# Editing a helical minibinder against a HipA family kinase

The target, a HipA family kinase from Gammaproteobacteria: MIQQNLVRLNVEEVYPQRTGTAHAGGFCRCDDGLDYAYKAAEHSAPFVPATEWLCTQLAQASRIQTPPIEIIYTENGSPWFGSRIEGGKLDEDECLLALQSGEMADRIIGLSERLSSIYALDLFVNNIDRHGKNYLFRTSLNRTILLAFDFSLAWLAHSPQLRGYPQPDTNTEMAHRFLASMYGFDVKSAQKTINAIAELPNAWIDGASATIPHEWKQGVDIDAAIEWWKSDERAARCEEIRGTLV

The starting minibinder, 73 residues long: MEKIEKIIEKAIIIIEYMIMVIKEFKEEFKKRKKNGEDDDDDKKVIKRLIEIVKVLLKALIKLLEELIEELEQ

Predicted starting complex, target first:
Amino acid sequence: MIQQNLVRLNVEEVYPQRTGTAHAGGFCRCDDGLDYAYKAAEHSAPFVPATEWLCTQLAQASRIQTPPIEIIYTENGSPWFGSRIEGGKLDEDECLLALQSGEMADRIIGLSERLSSIYALDLFVNNIDRHGKNYLFRTSLNRTILLAFDFSLAWLAHSPQLRGYPQPDTNTEMAHRFLASMYGFDVKSAQKTINAIAELPNAWIDGASATIPHEWKQGVDIDAAIEWWKSDERAARCEEIRGTLV
Amino acid sequence: MEKIEKIIEKAIIIIEYMIMVIKEFKEEFKKRKKNGEDDDDDKKVIKRLIEIVKVLLKALIKLLEELIEELEQ
């Protein structure tokens, strides 16, 4: 049988729950033979799959590397957010220690640039929970690369209209201060990320939100987020952030 | 004096980050206890916390050594 573009990706096996992630999620294998980190509205807050979907698509549109994302379906037909767990022989505990010790600078070309770009995105989407476990490391073309992961406490977690910023006592701000003190802060890269977001067309949100399942919209005002994206407030927010990135 | 203030600020940043890490592990332990996780997996999580905290403590020791050197000028 030849698979078509519209064939659903189905959950085959849910692994025992892993700890240490924001909002109750887990790991599974789908019928494409690949593993996914999943988030389900029924296991967490109703906004989680939608905010993960929008924020990750925005990250990709602003050239921040993320795992591939998919909508994956349980046997009961429930849609879950799936973030692909891709191959690589990198010890996650060792990479996390290397990041926090300063040693990762020798392993990733442009580490400061990547961290600074991710921080700029986190400010824009009001991600309050960026910490060391929310960076992923894998091998690509004989290099270690950094991926942004887990937007469950961003954007729709707070409001469809992005008007707030992470407070100083949030994981995002504490991790930012630490990582910036360790690796430096690259203002040019952070500004470039914000400029990319500002330059996206109003219609970008229509494509990004088009595939959001009806189930993820229950009690989550996606339409308000779409209207906010198309308003003058997006450009104003980008200008505010550019003014704070020094 | 400005250099001393910067060293103290860096120390505060590391301490705040360390508190954040410990709080995240505390939440991880709560979830594991609620889900009935295996004791051997709990030991792995504790070892991970210890290793991270050791790295951060070494960074603080380095800052204290730097501070002593600055005060001796």

The site combined two helical stretches of the target, D93 to S101 and N171 to M182, with loops around R18 and K133. The binder's first helix laid I13, I14, Y17 and M20 along the target surface around M174 and F178, while its second helix faced mainly the D93 stretch.

All structures and binding changes here were computed, and none was observed in an experiment. Each candidate was built from and compared with the template, meaning the best design up to that point.

## Helix 1 and the target's loops

The first candidate carried E28S and E37L, and what followed was weaker predicted binding. Binder E28 had rested against target G20 and formed a salt bridge with K133, while E37, in the binder's loop, had only grazed target Q17. Serine cannot supply that bridge, which may have mattered, but the candidate could not be placed reliably and neither edit was isolated.

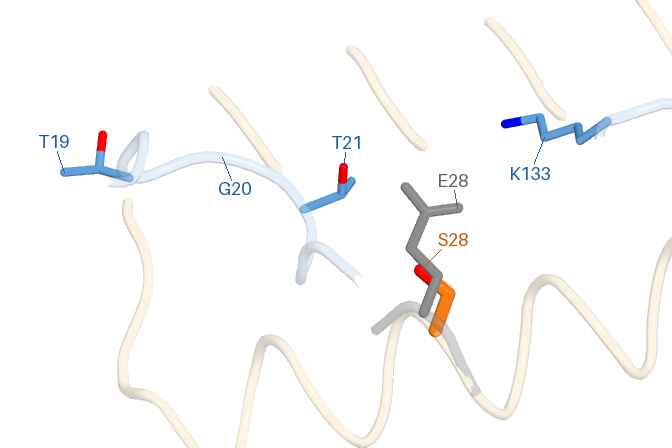
E28S near target T19, G20, T21 and K133, with the old side chain gray, the new one orange and target residues blue, as in all the close-ups. These views use one predicted model apiece and draw its polar contacts as dashes; the text goes by what most predictions agree on, which may be fewer bonds.

The N35D, E51Q form was predicted to grip the target more tightly. Binder position 35 gave up a hydrogen bond to target Q17, and Q51 leaned on target L97 as E51 had. Elsewhere, binder K31 reached target A22 and E28 left G20. A neutral amide may sit more comfortably beside leucine than a carboxylate does, though the credit belonged to the pair. Both edits entered the template.

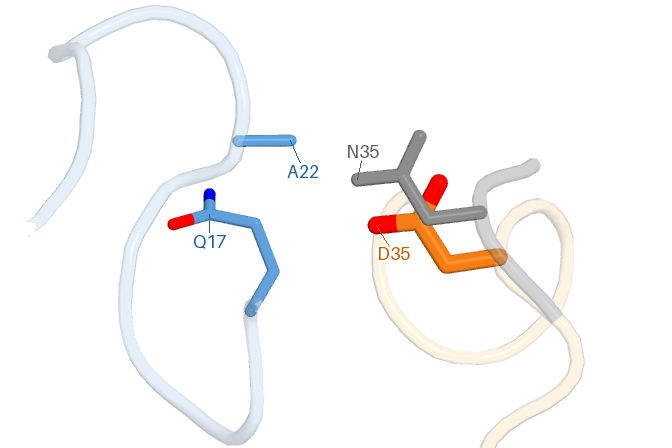
N35D with target Q17 and A22.

The outcome of E24K with E28H was a large loss of predicted binding. Binder E24 had hydrogen-bonded to target N171, despite lying near the like-charged D129, and E28 had paired with K133. No trustworthy pose emerged. Replacing both acids beside the target's lysine plausibly spoiled the charge balance, and lysine could not accept a hydrogen bond as E24 could.

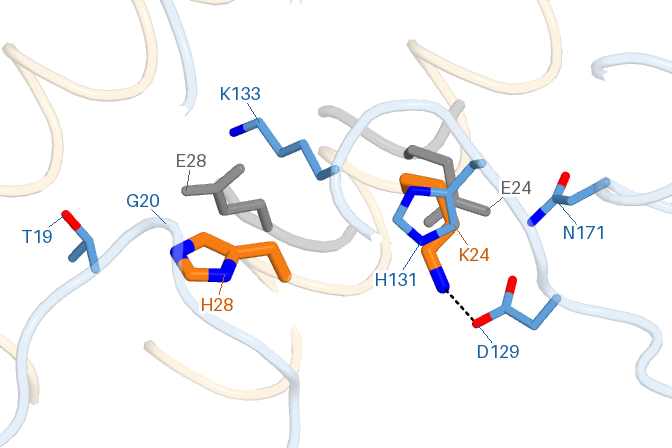
E24K and E28H among target T19, G20, D129, H131, K133 and N171.

With E24R and Q51S, modelled engagement fell far below the template's, again without a dependable pose. The edits replaced the binder side chains that had met target N171 and L97. A positive charge at 24 might have seemed a natural partner for target D129, yet both candidates carrying one fared badly, albeit each with a second edit.

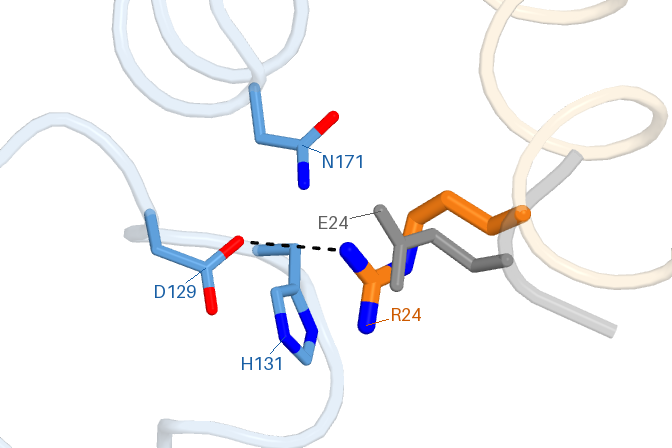
E24R beside target D129, H131 and N171.

Next the binder was changed by D35N and Q51R, which impaired predicted binding. Binder D35 had held no lasting contact, and Q51 had lain against target L97. Since N35 merely restored the starting residue, the long, charged arginine was a reasonable suspect. However, the reversion could also have undone the earlier gain, and the placement was too uncertain to tell.

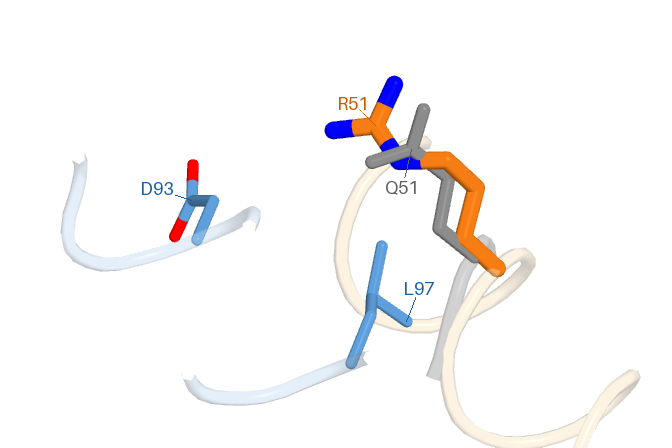
Q51R with target D93 and L97.

The E16K form was expected to hold the target less tightly. Binder E16 had made a salt bridge with target R177, whereas K16 only brushed M174. Binder Y17 picked up a hydrogen bond to target Q100, but contacts with A22 and R18 disappeared. The simplest reading was that reversing the charge turned an attraction to R177 into a repulsion.

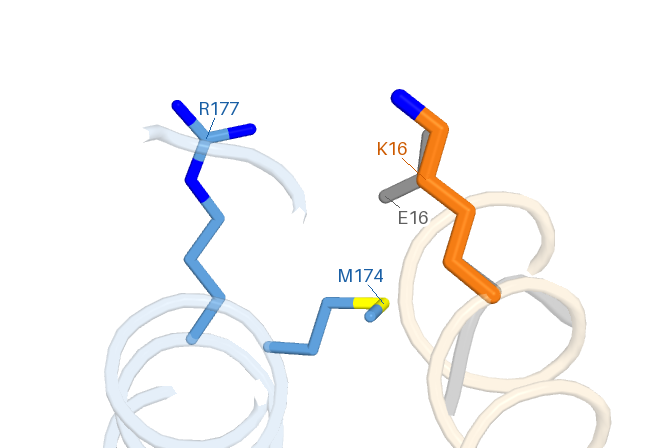
E16K near target M174 and R177.

E24N on its own resulted in a loss of computed binding. Asparagine kept the hydrogen bond to target N171 and removed the negative charge near D129. Binder I13, Y17 and D41 gained contacts with target S181, Q100 and R18 respectively, while K31 lost A22. These mostly appealing changes did not explain the decline, and the template kept E24.

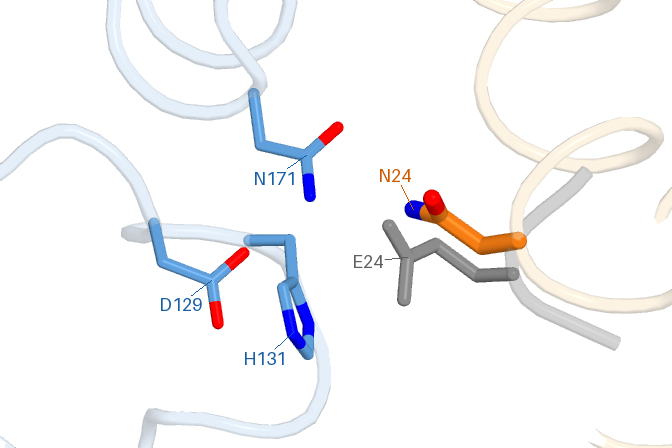
E24N with target D129, H131 and N171.

## Helix 2 and the face around L96 and Q100

I52E improved predicted engagement. Binder I52 had simply rested against target Q100, whereas E52 lay along L96 and L97 and hydrogen-bonded to Q100. Binder Y17 and V55 also gained contacts with Q100, although those with the target's A22 and R18 were lost. Glutamate probably suited this mixed surface because its methylene groups could cover the leucines while its tip accepted a hydrogen bond. The edit was carried forward.

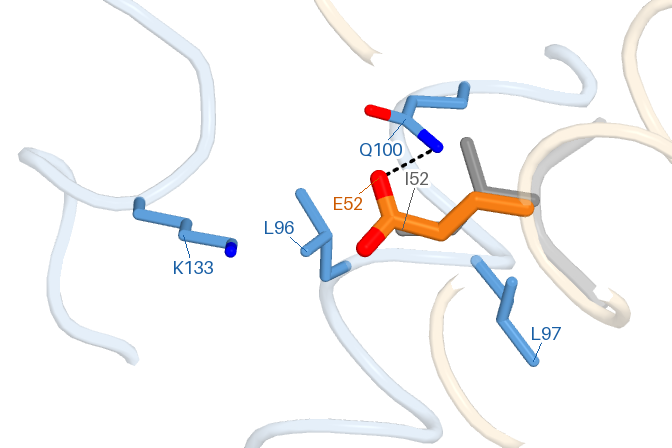
I52E among target L96, L97, Q100 and K133.

Changing the binder by E65N had no net effect on predicted binding. Neither side chain kept up any contact with the target, so the indifference was unsurprising. E65 stayed.

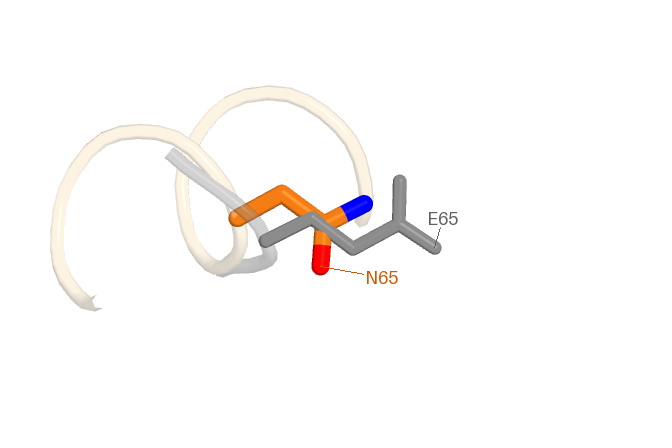
E65N, with no target residue close enough to be drawn.

The F25H, L56Y form was modelled as gripping far less tightly. Binder F25 no longer had a consistent partner in the template, but L56 sat against target F178. A bulkier tyrosine with a polar hydroxyl may have crowded that nonpolar contact. This remained a guess, since the candidate had no reliable pose and F25H might have disturbed the binder itself.

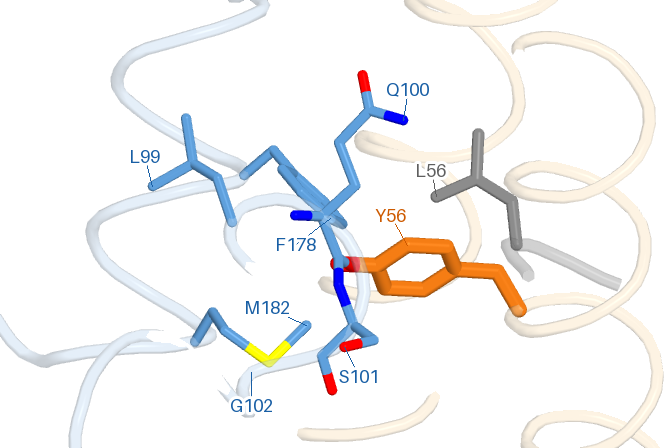
L56Y laid onto the earlier design's pose, with target L99, Q100, S101, G102, F178 and M182.

The outcome of R48K was a gain in predicted binding. Binder R48 had touched target D93 but also lay close to the positive K133. K48 kept the contact with D93, formed a salt bridge to it and no longer showed the unfavorable approach to K133. With the charge unchanged, the benefit probably came from where the shorter side chain placed it. K48 joined the template.

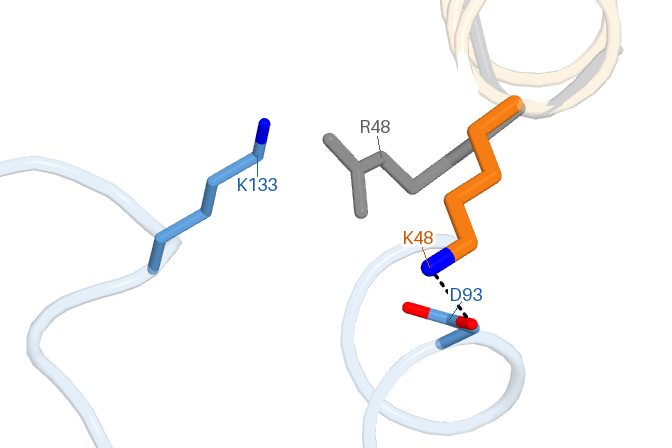
R48K with target D93 and K133.

## The surface from N171 to M182 and its neighbors

Together, I14T and A59V raised modelled engagement. Binder T14 stayed against target F178, as isoleucine had. A59 had made no persistent contact, but V59 reached target S101 and M182, and nearby V55 gained a contact with L97. Valine seemed to extend the nonpolar interface along helix 2, although the edits were not tried separately. Both were kept.

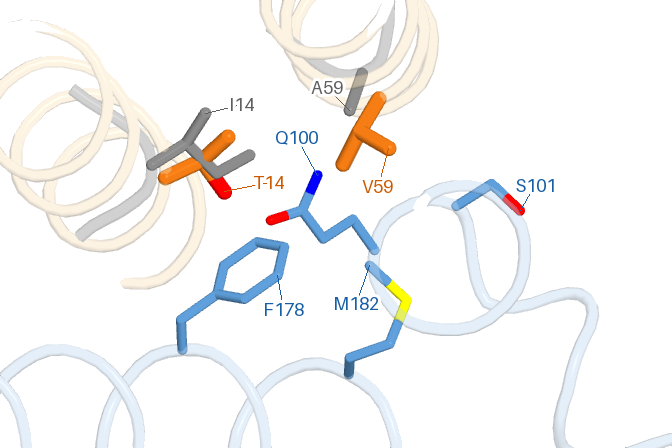
A59V and I14T with target Q100, S101, F178 and M182.

The binder was then changed by E24N and E37L, and predicted binding was enhanced. Binder N24 retained the hydrogen bond to target N171 without placing an acid near D129. L37 let go of the faint contact that E37 had made with target R18. The pair became part of the template.

Each edit had appeared in a weaker candidate before, E24N alone and E37L with E28S. Relief of repulsion therefore could not be the whole explanation. The intervening edits may have changed what position 24 needed, or L37 may have helped indirectly, and the contacts did not settle which.

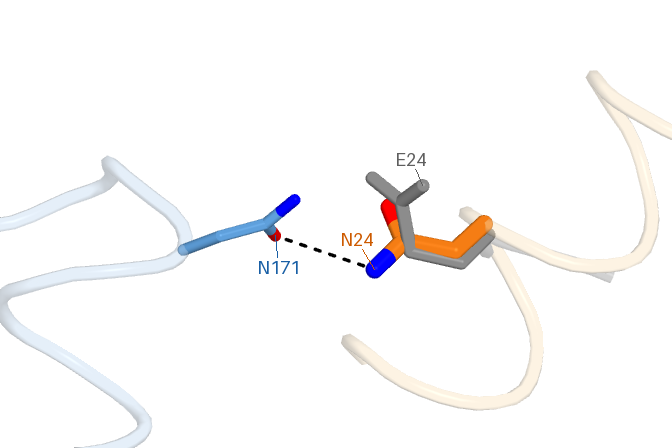
E24N beside target N171.

The V55A, V59E form had a looser predicted grip. Binder V55 had spanned target L97, Q100 and S101, but alanine only just reached L97, and binder Q51 lost its hold on that leucine too. E59 still met target S101 and M182, now bringing a charge against the methionine. Thinner packing and a poorly placed carboxylate could both have contributed, and a regained salt bridge from binder E16 to target R177 did not compensate.

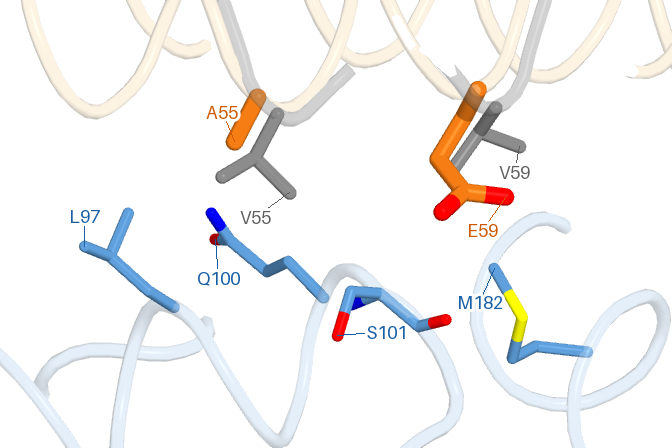
V59E and V55A with target L97, Q100, S101 and M182.

M20V with E52F led to a large loss of computed binding, and the pose shifted. Binder M20 had contacted target N171 and M174, while V20 met D169 and M174. In the template, E52 had by now added a salt bridge with target K133 to its hydrogen bond with Q100. Phenylalanine touched L96 and K133 but could make neither polar interaction.

Binder K48 also lost its bridge to target D93, and Y17 lost its packing against Q100. New contacts along helix 1, with target M174, R177 and S181, were not enough. The missing polar anchors offered a likely explanation, though the shorter side chain at 20 may have shared the blame.

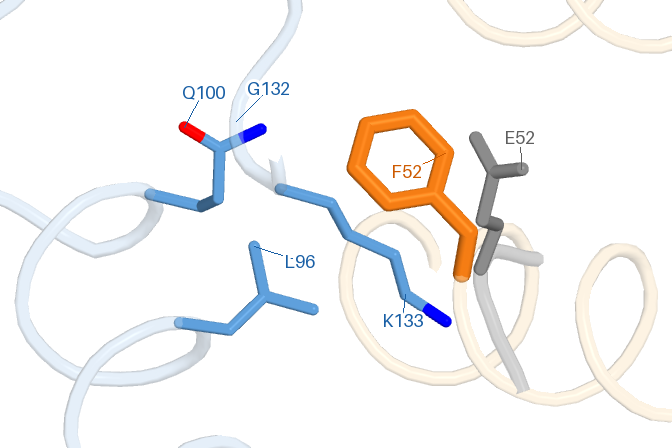
E52F with target L96, Q100, G132 and K133, the old binder laid onto the new pose.

E16D left predicted engagement comparable to the template's. At this stage binder E16 only skimmed target M174 and R177, and D16 skimmed M174 alone. Shortening the acid apparently cost little when there was no firm bridge to lose, and it avoided the charge reversal of E16K. The template kept E16.

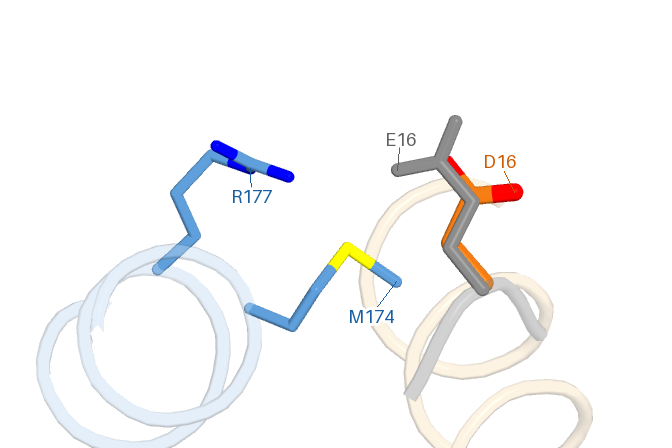
E16D near target M174 and R177.

## The resulting design and its interface

The best design overall carried I14T, E24N, N35D, E37L, R48K, E51Q, I52E and A59V. Its predicted binding was far better than that of the start, and its interface was modelled with confidence.

Its sequence: MEKIEKIIEKAIITIEYMIMVIKNFKEEFKKRKKDGLDDDDDKKVIKKLIQEVKVLLKVLIKLLEELIEELEQ

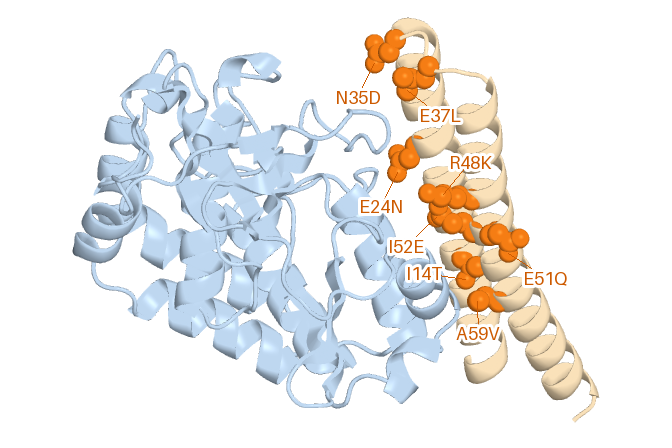
The whole final complex, with the target pale blue, the binder pale orange and the side chains that differ from the start as orange spheres.

The predictions favored a largely nonpolar center, with binder I13, T14, Y17 and L56 gathered around target F178, and M20 against M174. I13 and Y17 were never varied, so their importance was inferred from contacts alone. The preferred designs had valines at binder positions 55 and 59, covering the target from L97 to S101 and across to M182.

Around that center, the predictions favored well-placed polar groups. The clearest cases were glutamate at binder 52, meeting target Q100 and K133, and lysine at 48, pairing with D93. Binder Y17 also hydrogen-bonded to Q100, and D41 bridged to target R18. Evidence for glutamine at 51, beside target L97, came only from paired edits. Position 24 suited a hydrogen-bonding partner for target N171, with the choice of glutamate or asparagine depending on context.

The predictions argued most directly against lysine at binder 16, near target R177. Paired edits also warned against positive residues at 24 or 51, removing the acid at 28, aromatic rings at 52 or 56, smaller side chains at 20 or 55, and an acid at 59.